The target is UPF0235 protein E2598_12195, from Sphingomonadales: MTPTFWRTDGEDALLAIRLTPRSAKEQISGLWQDEKGAVWLQVQVRAVPEKGRANDALLRLLAKALHIPAKTMKLDSGDTSRLKRVRLIGKAQEVADLTKEWMKDDNGQAD

Our starting antibody Fv, numbered sequentially along each chain: VH: QVQLQESGPGLVKPSQTLSLTCSFSGFSLSNLGTGIGWIRQPSGKGLEWLAYIDSDGDPDYNPSLKSRLTISKDTSKNQVSLKITSVTAADTAVYFCARSYLNVLNYWGQGTLVTVSS VL: DIQMTQSTSSLSASVGDRVTITCRASQRIDTSLAWYQQKPGKAVKLLIYYTNLLRSGVPSRFSGSGSGTDYTLTISSLQQEDFATYFCQQLYSIPRTFGQGTKLEIK

This is the structural model for those sequences.
């Protein structure tokens, strides 16, 4: 299947995020592939990268975008890095359902 | 099943406003990371990206056309509209709407021809 | 604006050929590039996104590669249904500009 920016870890979802702080817009802005071929979700926030403000803005944006409460999310790695891993506790199935909606396969193609 | 259908006037006179509607089904703009883009293709030419809108962001416009473009949505009707003011013959093209996901246009409508002629 | 250049506007090939279509960006685009297929009377189809990610349902004979400013779409063994026009698009910045297209024609 198509590589993606998230994986399951038990019942949790683990999201690979490339965060850009100090942006003019807050948005999910695309994908990025690192040099090892891993896929990251690009996210932009307006907040400065100080005192956890960019991290807090990231979690709020993800919560809104996923319709999943921010309280279920924690930063597993990348507290001071733009490359972050965000854990959505107990939300593996919800993320799977949502990402099917995002990159829906074209089952209607006739051969 | 994702479907998009453009509708428009077919023929528009110079200096008038061109209005286009994208009617879609099989997905919701309220889904995160999902939006509608507009693209046009003049006869025998390439594709030109025009505008984009999603559920909660400011619209994005092609800067070269921004003063003439307005994109808007009606989520209750699953429709997105594009207006282009002060049209000229240069605006004659096939106009496509497409579902955008992570900036990628993964489903396109079939397109609608708009001719600008006196 | 980032210009996307497909230096070949038309390419003739035979069924079974290996075909490579190139796309060059006027600046680095951080692998943010998609490939589309256009046939008359049919909706435009996404083939590849972010350089080398194959859309589900696209045949494995299609592949993409590239980095920096230079990107390619490869069809490893051309089939009858692959004769079409192919466009690249950069996804890095607004406006999300397209290449001019490469028409792949039967020889």
């Amino acid at each position: 299947m198509t590589p993606t920016f998230w994986r399951t870890d038990g019942e949790d979802a683990l999201l690979a995020i490339r965060l850009t702080p100090r942006s003019a817009k807050e948005q999910i802005s695309g994908l990025w592939q690192d040099e090892k071929g891993a896929v990251w979700l690009q996210v932009q926030v307006r907040a400065v990268p100080e005192k956890g403000r960019a991290n807090d803005a990231l979690l709020r944006l993800l919560a809104k975008a996923l319709h999943i409460p921010a309280k279920t999310m924690k930063l597993d790695s990348g507290d001071t890095s733009r490359l972050k891993r965000v854990r959505l506790i107990g939300k593996a199935q919800e993320v799977a359902d949502l990402t099917k909606e995002w990159m829906k396969d074209d089952n209607g193609q006739a051969d | 099943q994702v479907q998009l259908q453009e509708s428009g006037p077919g023929l528009v006179k110079p200096s008038q406003t061109l209005s286009l509607t994208c009617s879609f089904s099989g997905f919701s703009l309220s889904n995160l990371g999902t939006g509608i883009g507009w693209i046009r293709q003049p006869s025998g030419k390439g594709l030109e990206w025009l505008a984009y809108i999603d559920s909660d962001g400011d619209p994005d416009y092609n800067p070269s056309l921004k003063s003439r473009l307005t994109i808007s949505k009606d989520t209750s009707k699953n429709q997105v509209s594009l207006k282009i003011t002060s049209v000229t013959a240069a605006d004659t093209a096939v106009y496509f709407c497409a579902r955008s996901y992570l900036n990628v246009l993964n489903y396109w409508g079939q397109g609608t021809l708009v001719t600008v002629s006196s | 604006d980032i210009q996307m250049t497909q230096s070949t506007s038309s390419l003739s090939a035979s069924v079974g050929d290996r075909v490579t279509i190139t796309c060059r960006a006027s600046q680095r685009i951080d692998t943010s590039l998609a490939w589309y297929q256009q046939k008359p009377g049919k909706a435009v189809k996404l083939l590849i996104y972010y350089t080398n990610l194959l859309r589900s349902g696209v045949p494995s004979r299609f592949s993409g590669s590239g980095s920096g400013t230079d990107y390619t779409l490869t069809i490893s063994s051309l089939q009858q249904e692959d004769f079409a026009t192919y466009f690249c698009q950069q996804l890095y910045s607004i406006p999300r500009t397209f290449g001019q297209g490469t028409k792949l024609e039967i020889k």

Every structure and binding effect here is computed, not measured.

## Design 1: VH L32→F and D54→N

We begin with two edits. VH L32, in CDR-H1, rests against target I28, A65, L66 and W102, its backbone hydrogen-bonding to that tryptophan. VH D54, in CDR-H2, has no lasting target contact.

With VH L32→F and D54→N, the binder is predicted to hold the target more firmly, and this becomes our reference, the best design so far. The phenylalanine loses the hydrogen bond but also reaches target F5 and L41, while VH N54 makes no steady contact. Fuller hydrophobic packing is the likely reason, though we cannot separate the edits.

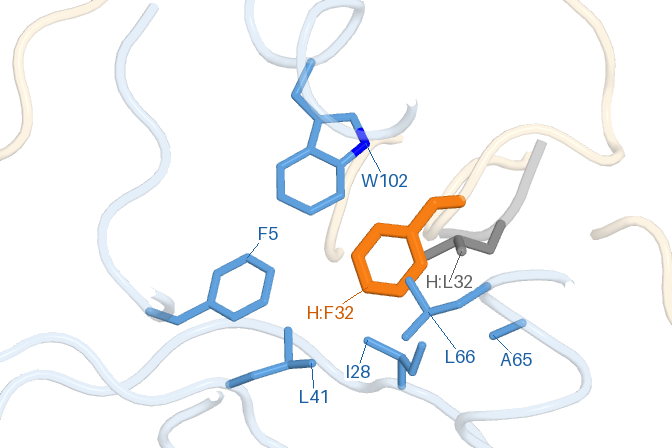
VH L32→F among target F5, I28, L41 and W102, with the old side chain gray, the new one orange and target residues blue. In every panel, a dashed line is a polar contact in that particular model; the text follows the consensus of the predictions, so the two can differ.

## Design 2: VH F32→I

Now isoleucine replaces the ring spanning that hydrophobic patch. Compared with the reference, VH F32→I produces looser predicted binding. Isoleucine touches only target I28, and the salt bridge from VH D56 to target K64 disappears. A shorter, branched side chain probably cannot fill the space.

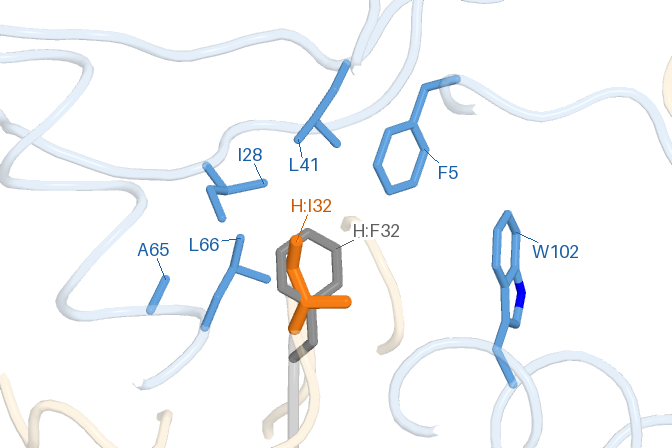
VH F32→I beside target F5, I28, L41 and W102.

## Design 3: VL D30→W

In CDR-L1, VL D30 forms a salt bridge with target R18 and lies against target W32. What follows from VL D30→W? Predicted binding worsens. The new tryptophan only grazes target W32, so it apparently gives up a charge pair for very little packing.

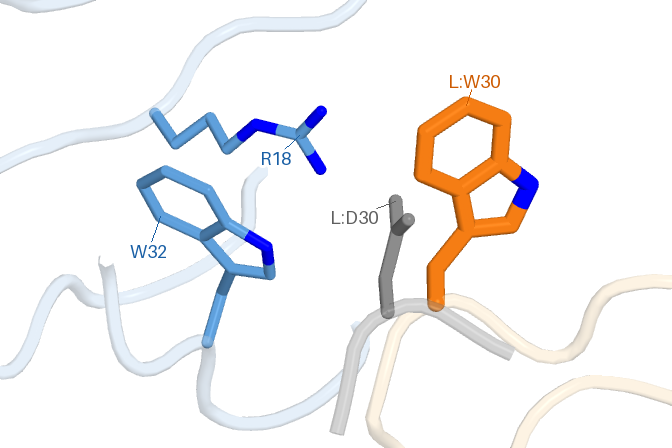
VL D30→W with target R18 and W32.

## Design 4: VH L102→I and VL N52→Y

VH L102, in CDR-H3, touches target L31 and L41, while VL N52, in CDR-L2, hydrogen-bonds to target Q33. With VH L102→I and VL N52→Y, the modelled binder grips more firmly, and both edits enter the reference.

The isoleucine lies along a target strand at I28, G30 and L31, and the tyrosine leans on target Q33. Better surface fit may outweigh the hydrogen bonds lost at VL positions 50 and 52, but either edit could be responsible.

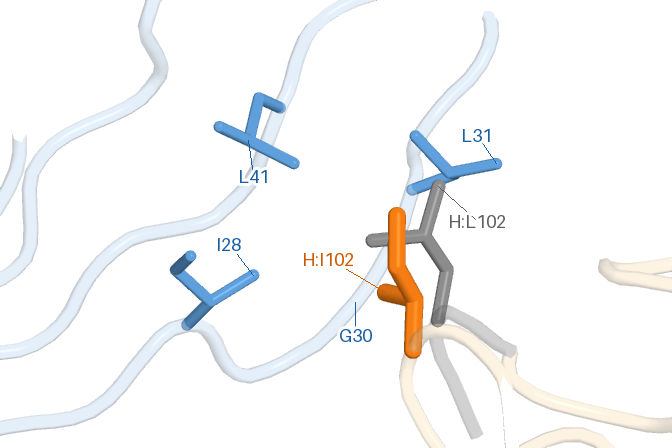
VH L102→I with target I28, G30, L31 and L41.

## Design 5: VH F32→I in a new background

In this reference, VH F32 still contacts target F5, I28, L41, A65, L66 and W102. Here VH F32→I produces far looser predicted binding. Isoleucine keeps the last three and adds a backbone hydrogen bond to target W102. That bond seemingly cannot replace the ring's reach.

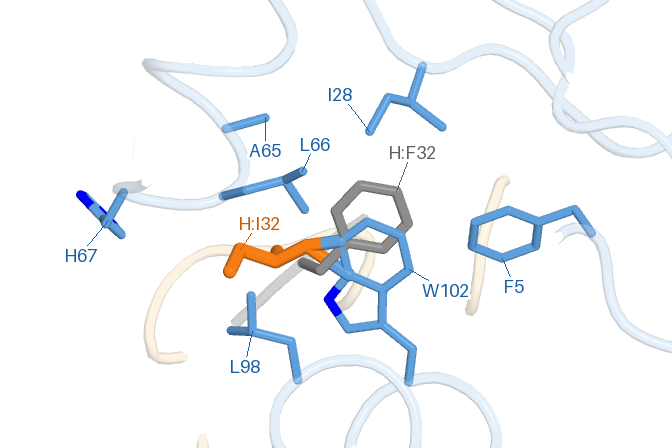
VH F32→I among target F5, I28, A65, L66 and W102.

## Design 6: VH F32→N

Take the same ring in the same patch, and consider VH F32→N. Computed binding worsens. Asparagine retains only target W102, and the binder shifts, picking up target M103 and K104 elsewhere. A small polar amide is probably a poor match for these nonpolar neighbors.

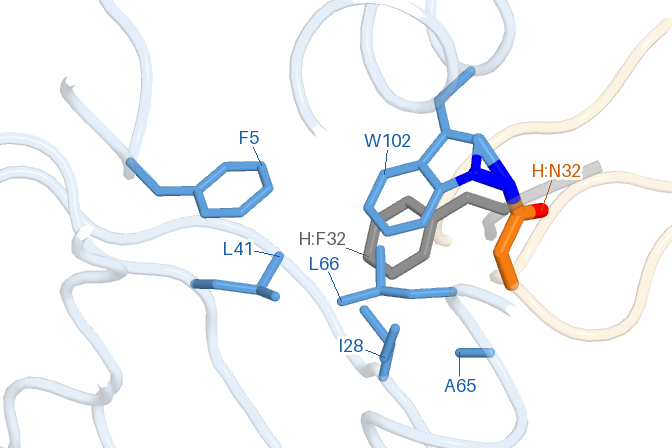
VH F32→N beside target I28, L41, L66 and W102.

## Design 7: VH F32→L and I102→L

Next, the starting leucines replace VH F32 in its patch and VH I102 on target I28, G30 and L31. With both reversions, the binder is expected to hold less firmly.

VH L32 falls short of target F5 and L41, while VH L102 trades target I28 and G30 for L41. This fits our packing explanation without telling us which position matters more.

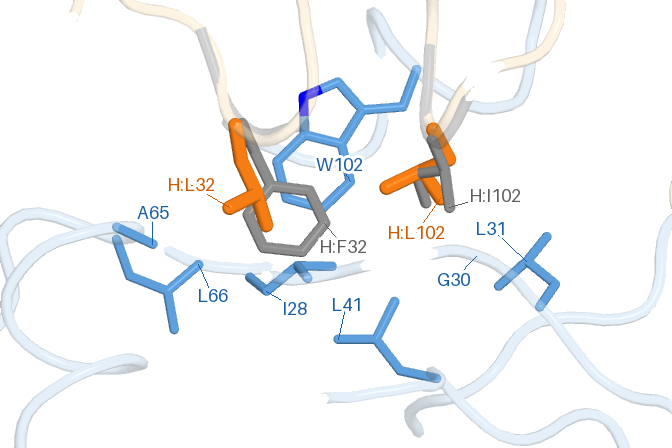
VH F32→L and I102→L with target I28, G30, L31, L41 and W102.

## Design 8: VH G33→V

Next door in CDR-H1, VH G33 has no side chain and no steady target contact. Against the reference, VH G33→V produces tighter predicted binding, and we carry it forward.

Valine settles against target I28 and W102, and the binder repositions. VH F32 leaves target F5, L41 and L66 and gains L61, while VH V2 and the VH G26 backbone engage target K104. This single edit earns the credit, probably through both its own nonpolar contact and the rearrangement.

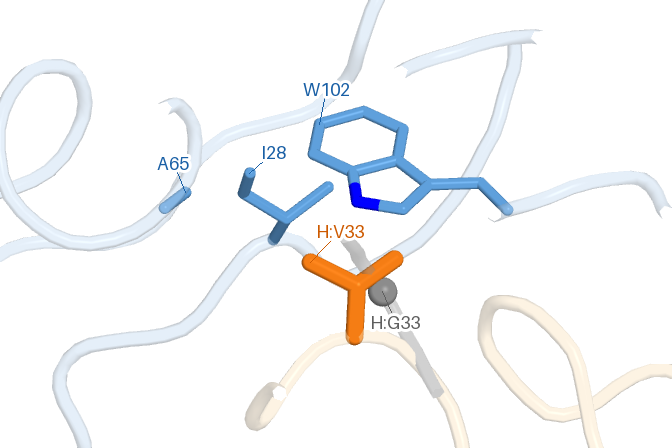
VH G33→V with target I28, A65 and W102.

## Design 9: VH V33→S and VL Y52→N

VH V33 now sits on target I28 and W102, and VL Y52 on target Q33. What comes of VH V33→S with VL Y52→N? Predicted binding worsens sharply.

Serine merely brushes target W102, and the binder shifts, losing the newly gained contacts with target K104. The asparagine recovers its hydrogen bond to target Q33. Together, these smaller polar residues seem to surrender more in packing than they recover in polar contacts.

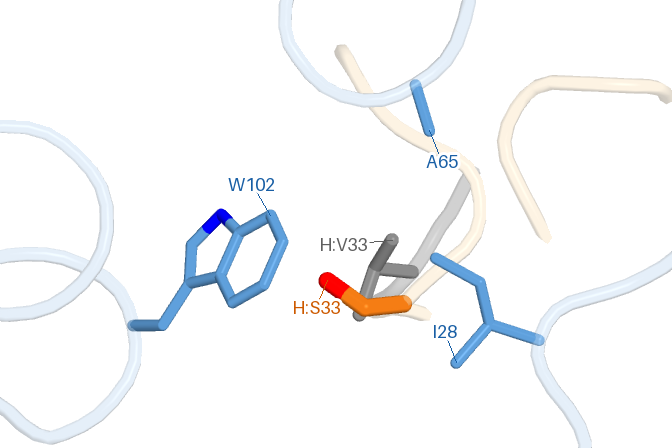
VH V33→S with target I28, A65 and W102.

## Design 10: VH Y101→A and VL S56→T

VH Y101, in CDR-H3, presses against target W102 and M103. VL S56, in CDR-L2, skims target T2, D105 and Q109. With VH Y101→A and VL S56→T, the predicted hold is weaker.

Alanine scarcely reaches the tyrosine's partners, while threonine gains contact with target D105. Losing the ring plausibly dominates, although neither edit is tested alone.

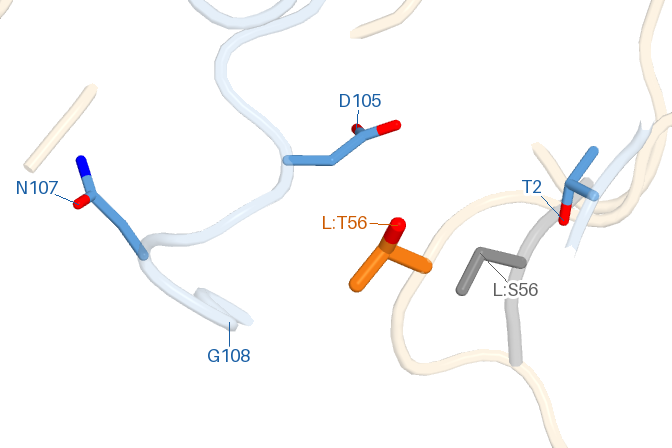
VL S56→T near target T2, D105, N107 and G108.

## Design 11: VH Y101→L and VL L53→F

We return to VH Y101 on target W102 and M103, along with VL L53, which touches target L31 and V39 from CDR-L2. Relative to the reference, VH Y101→L with VL L53→F gives looser computed binding.

Leucine keeps both partners, and phenylalanine adds target P3 and Q33, so the local contacts do not explain this. Losses elsewhere may matter, including the hydrogen bond from VH N106 to the target M103 backbone.

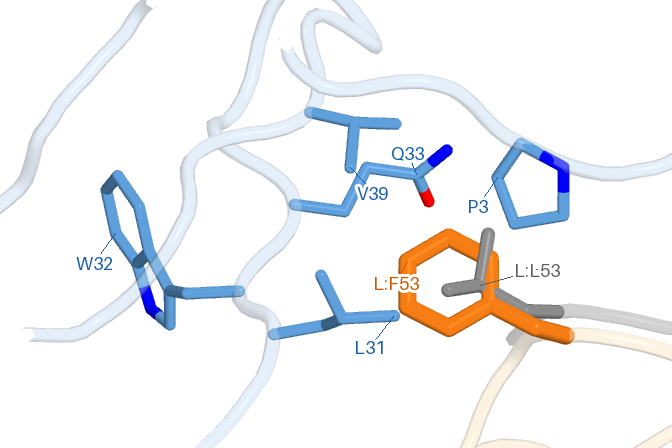
VL L53→F among target P3, L31, Q33 and V39.

## Design 12: VH F32→Y

Since the binder moved, VH F32 has rested on target I28, L61, K64 and A65. What happens when VH F32→Y adds a hydroxyl? Predicted binding stays about the same, and the reference keeps phenylalanine. Tyrosine loses target I28 but retains the three helix residues, suggesting that either ring suits this surface.

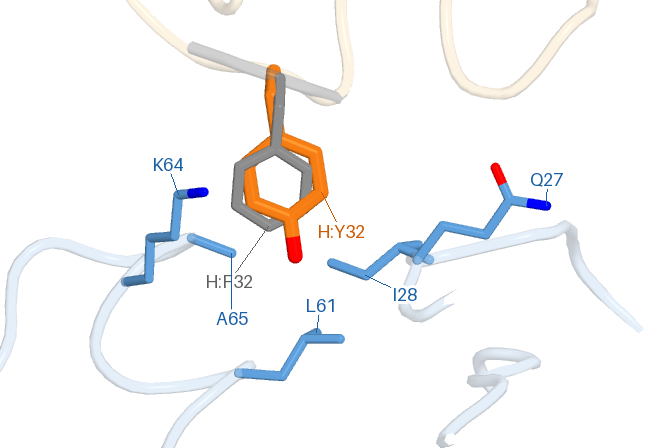
VH F32→Y beside target I28, L61, K64 and A65.

## Design 13: VH Y107→R and VL T31→L

VH Y107, in CDR-H3, lies against target K104 and hydrogen-bonds to its backbone. VL T31, in CDR-L1, just brushes target W32. With VH Y107→R and VL T31→L, the binder is predicted to hold far less firmly.

Arginine engages target Q109 instead, and VH R99 and N106 lose contacts with target K104 and M103, respectively. The leucine stays marginal. A positive charge may sit poorly beside the target's lysine, though we cannot blame arginine alone.

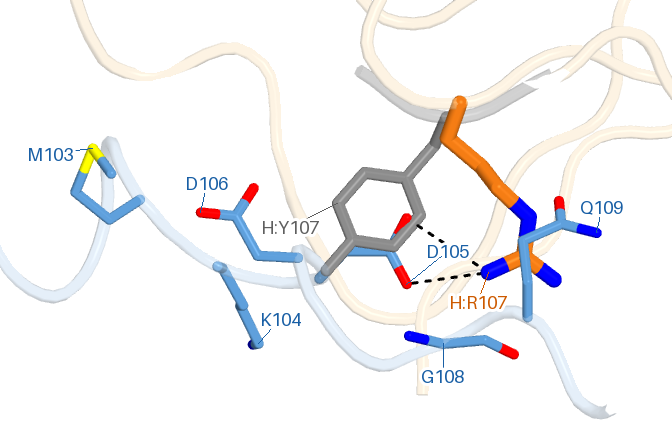
VH Y107→R near target M103, K104 and Q109.

## Design 14: VH V33→G and N106→D

VH V33 contacts target I28 and W102, and VH N106, in CDR-H3, hydrogen-bonds to the target M103 backbone. Compared with the reference, VH V33→G with N106→D produces looser modelled binding.

Glycine loses the valine's contacts, and VH F32 returns to target F5, L41 and L66 as the binder shifts. The hydrogen bond also goes, perhaps because aspartate lacks the amide donor. Both losses could contribute.

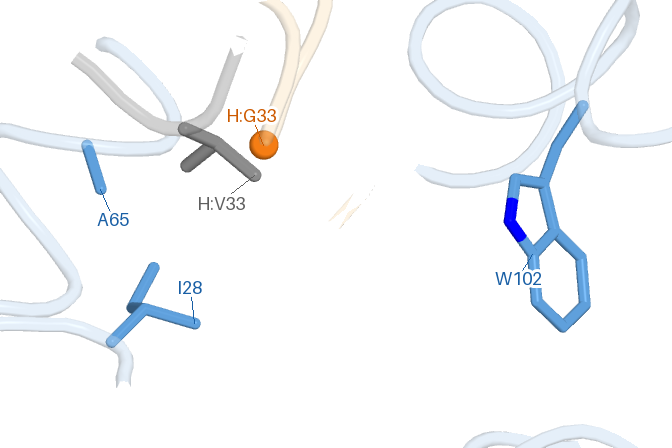
VH V33→G with target I28, A65 and W102.

## Design 15: VH Y101→L and VL Y52→N

Consider two tyrosines, VH Y101 on target W102 and M103, and VL Y52 on target Q33. What follows from VH Y101→L with VL Y52→N? Predicted binding worsens greatly.

Both replacements make only glancing contact, and the binder shifts, taking VH V2 and G26 off target K104. The two rings may together help keep it seated.

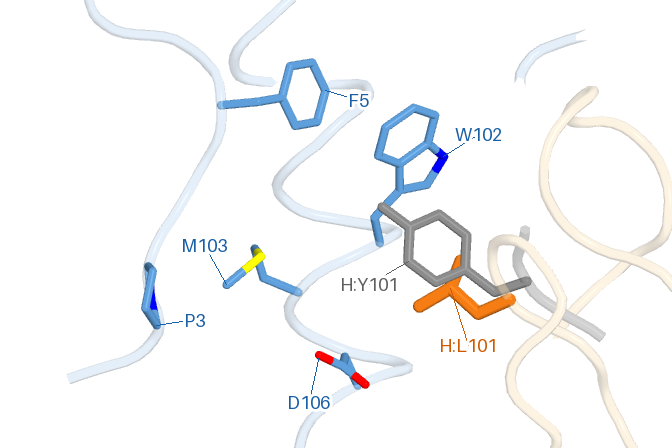
VH Y101→L near target P3, F5, W102 and M103.

## What this target wants

The best overall is design 8, which carries VH L32→F, G33→V, D54→N and L102→I, plus VL N52→Y. It is predicted to bind far better than the start.

Here is its sequence: VH: QVQLQESGPGLVKPSQTLSLTCSFSGFSLSNFVTGIGWIRQPSGKGLEWLAYINSDGDPDYNPSLKSRLTISKDTSKNQVSLKITSVTAADTAVYFCARSYINVLNYWGQGTLVTVSS VL: DIQMTQSTSSLSASVGDRVTITCRASQRIDTSLAWYQQKPGKAVKLLIYYTYLLRSGVPSRFSGSGSGTDYTLTISSLQQEDFATYFCQQLYSIPRTFGQGTKLEIK

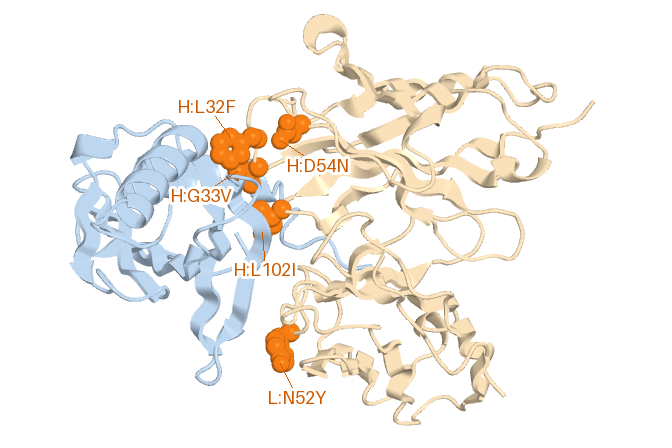
The final complex, with the target pale blue, the binder pale orange and side chains that differ from the start as orange spheres.

So what do the predictions favor? The clearest case is CDR-H1: an aromatic ring at VH 32 against the target helix at L61, K64 and A65, and a compact nonpolar valine at VH 33 against target I28 and W102.

On the weaker evidence of paired edits, they favor isoleucine at VH 102 along the target strand, asparagine at VH 106 for the target M103 backbone, and three tyrosines: VH Y101 on target W102 and M103, VH Y107 on target K104, and VL Y52 on target Q33.

They also favor keeping VL D30 opposite target R18. Salt bridges from VH D56 and D60 to target K64 and K25 are present too, though untested.

Finally, the predictions argue against shrinking VH 32, trading the VL D30 charge for bulk, or removing the interface rings, even when the replacement offers a new hydrogen bond.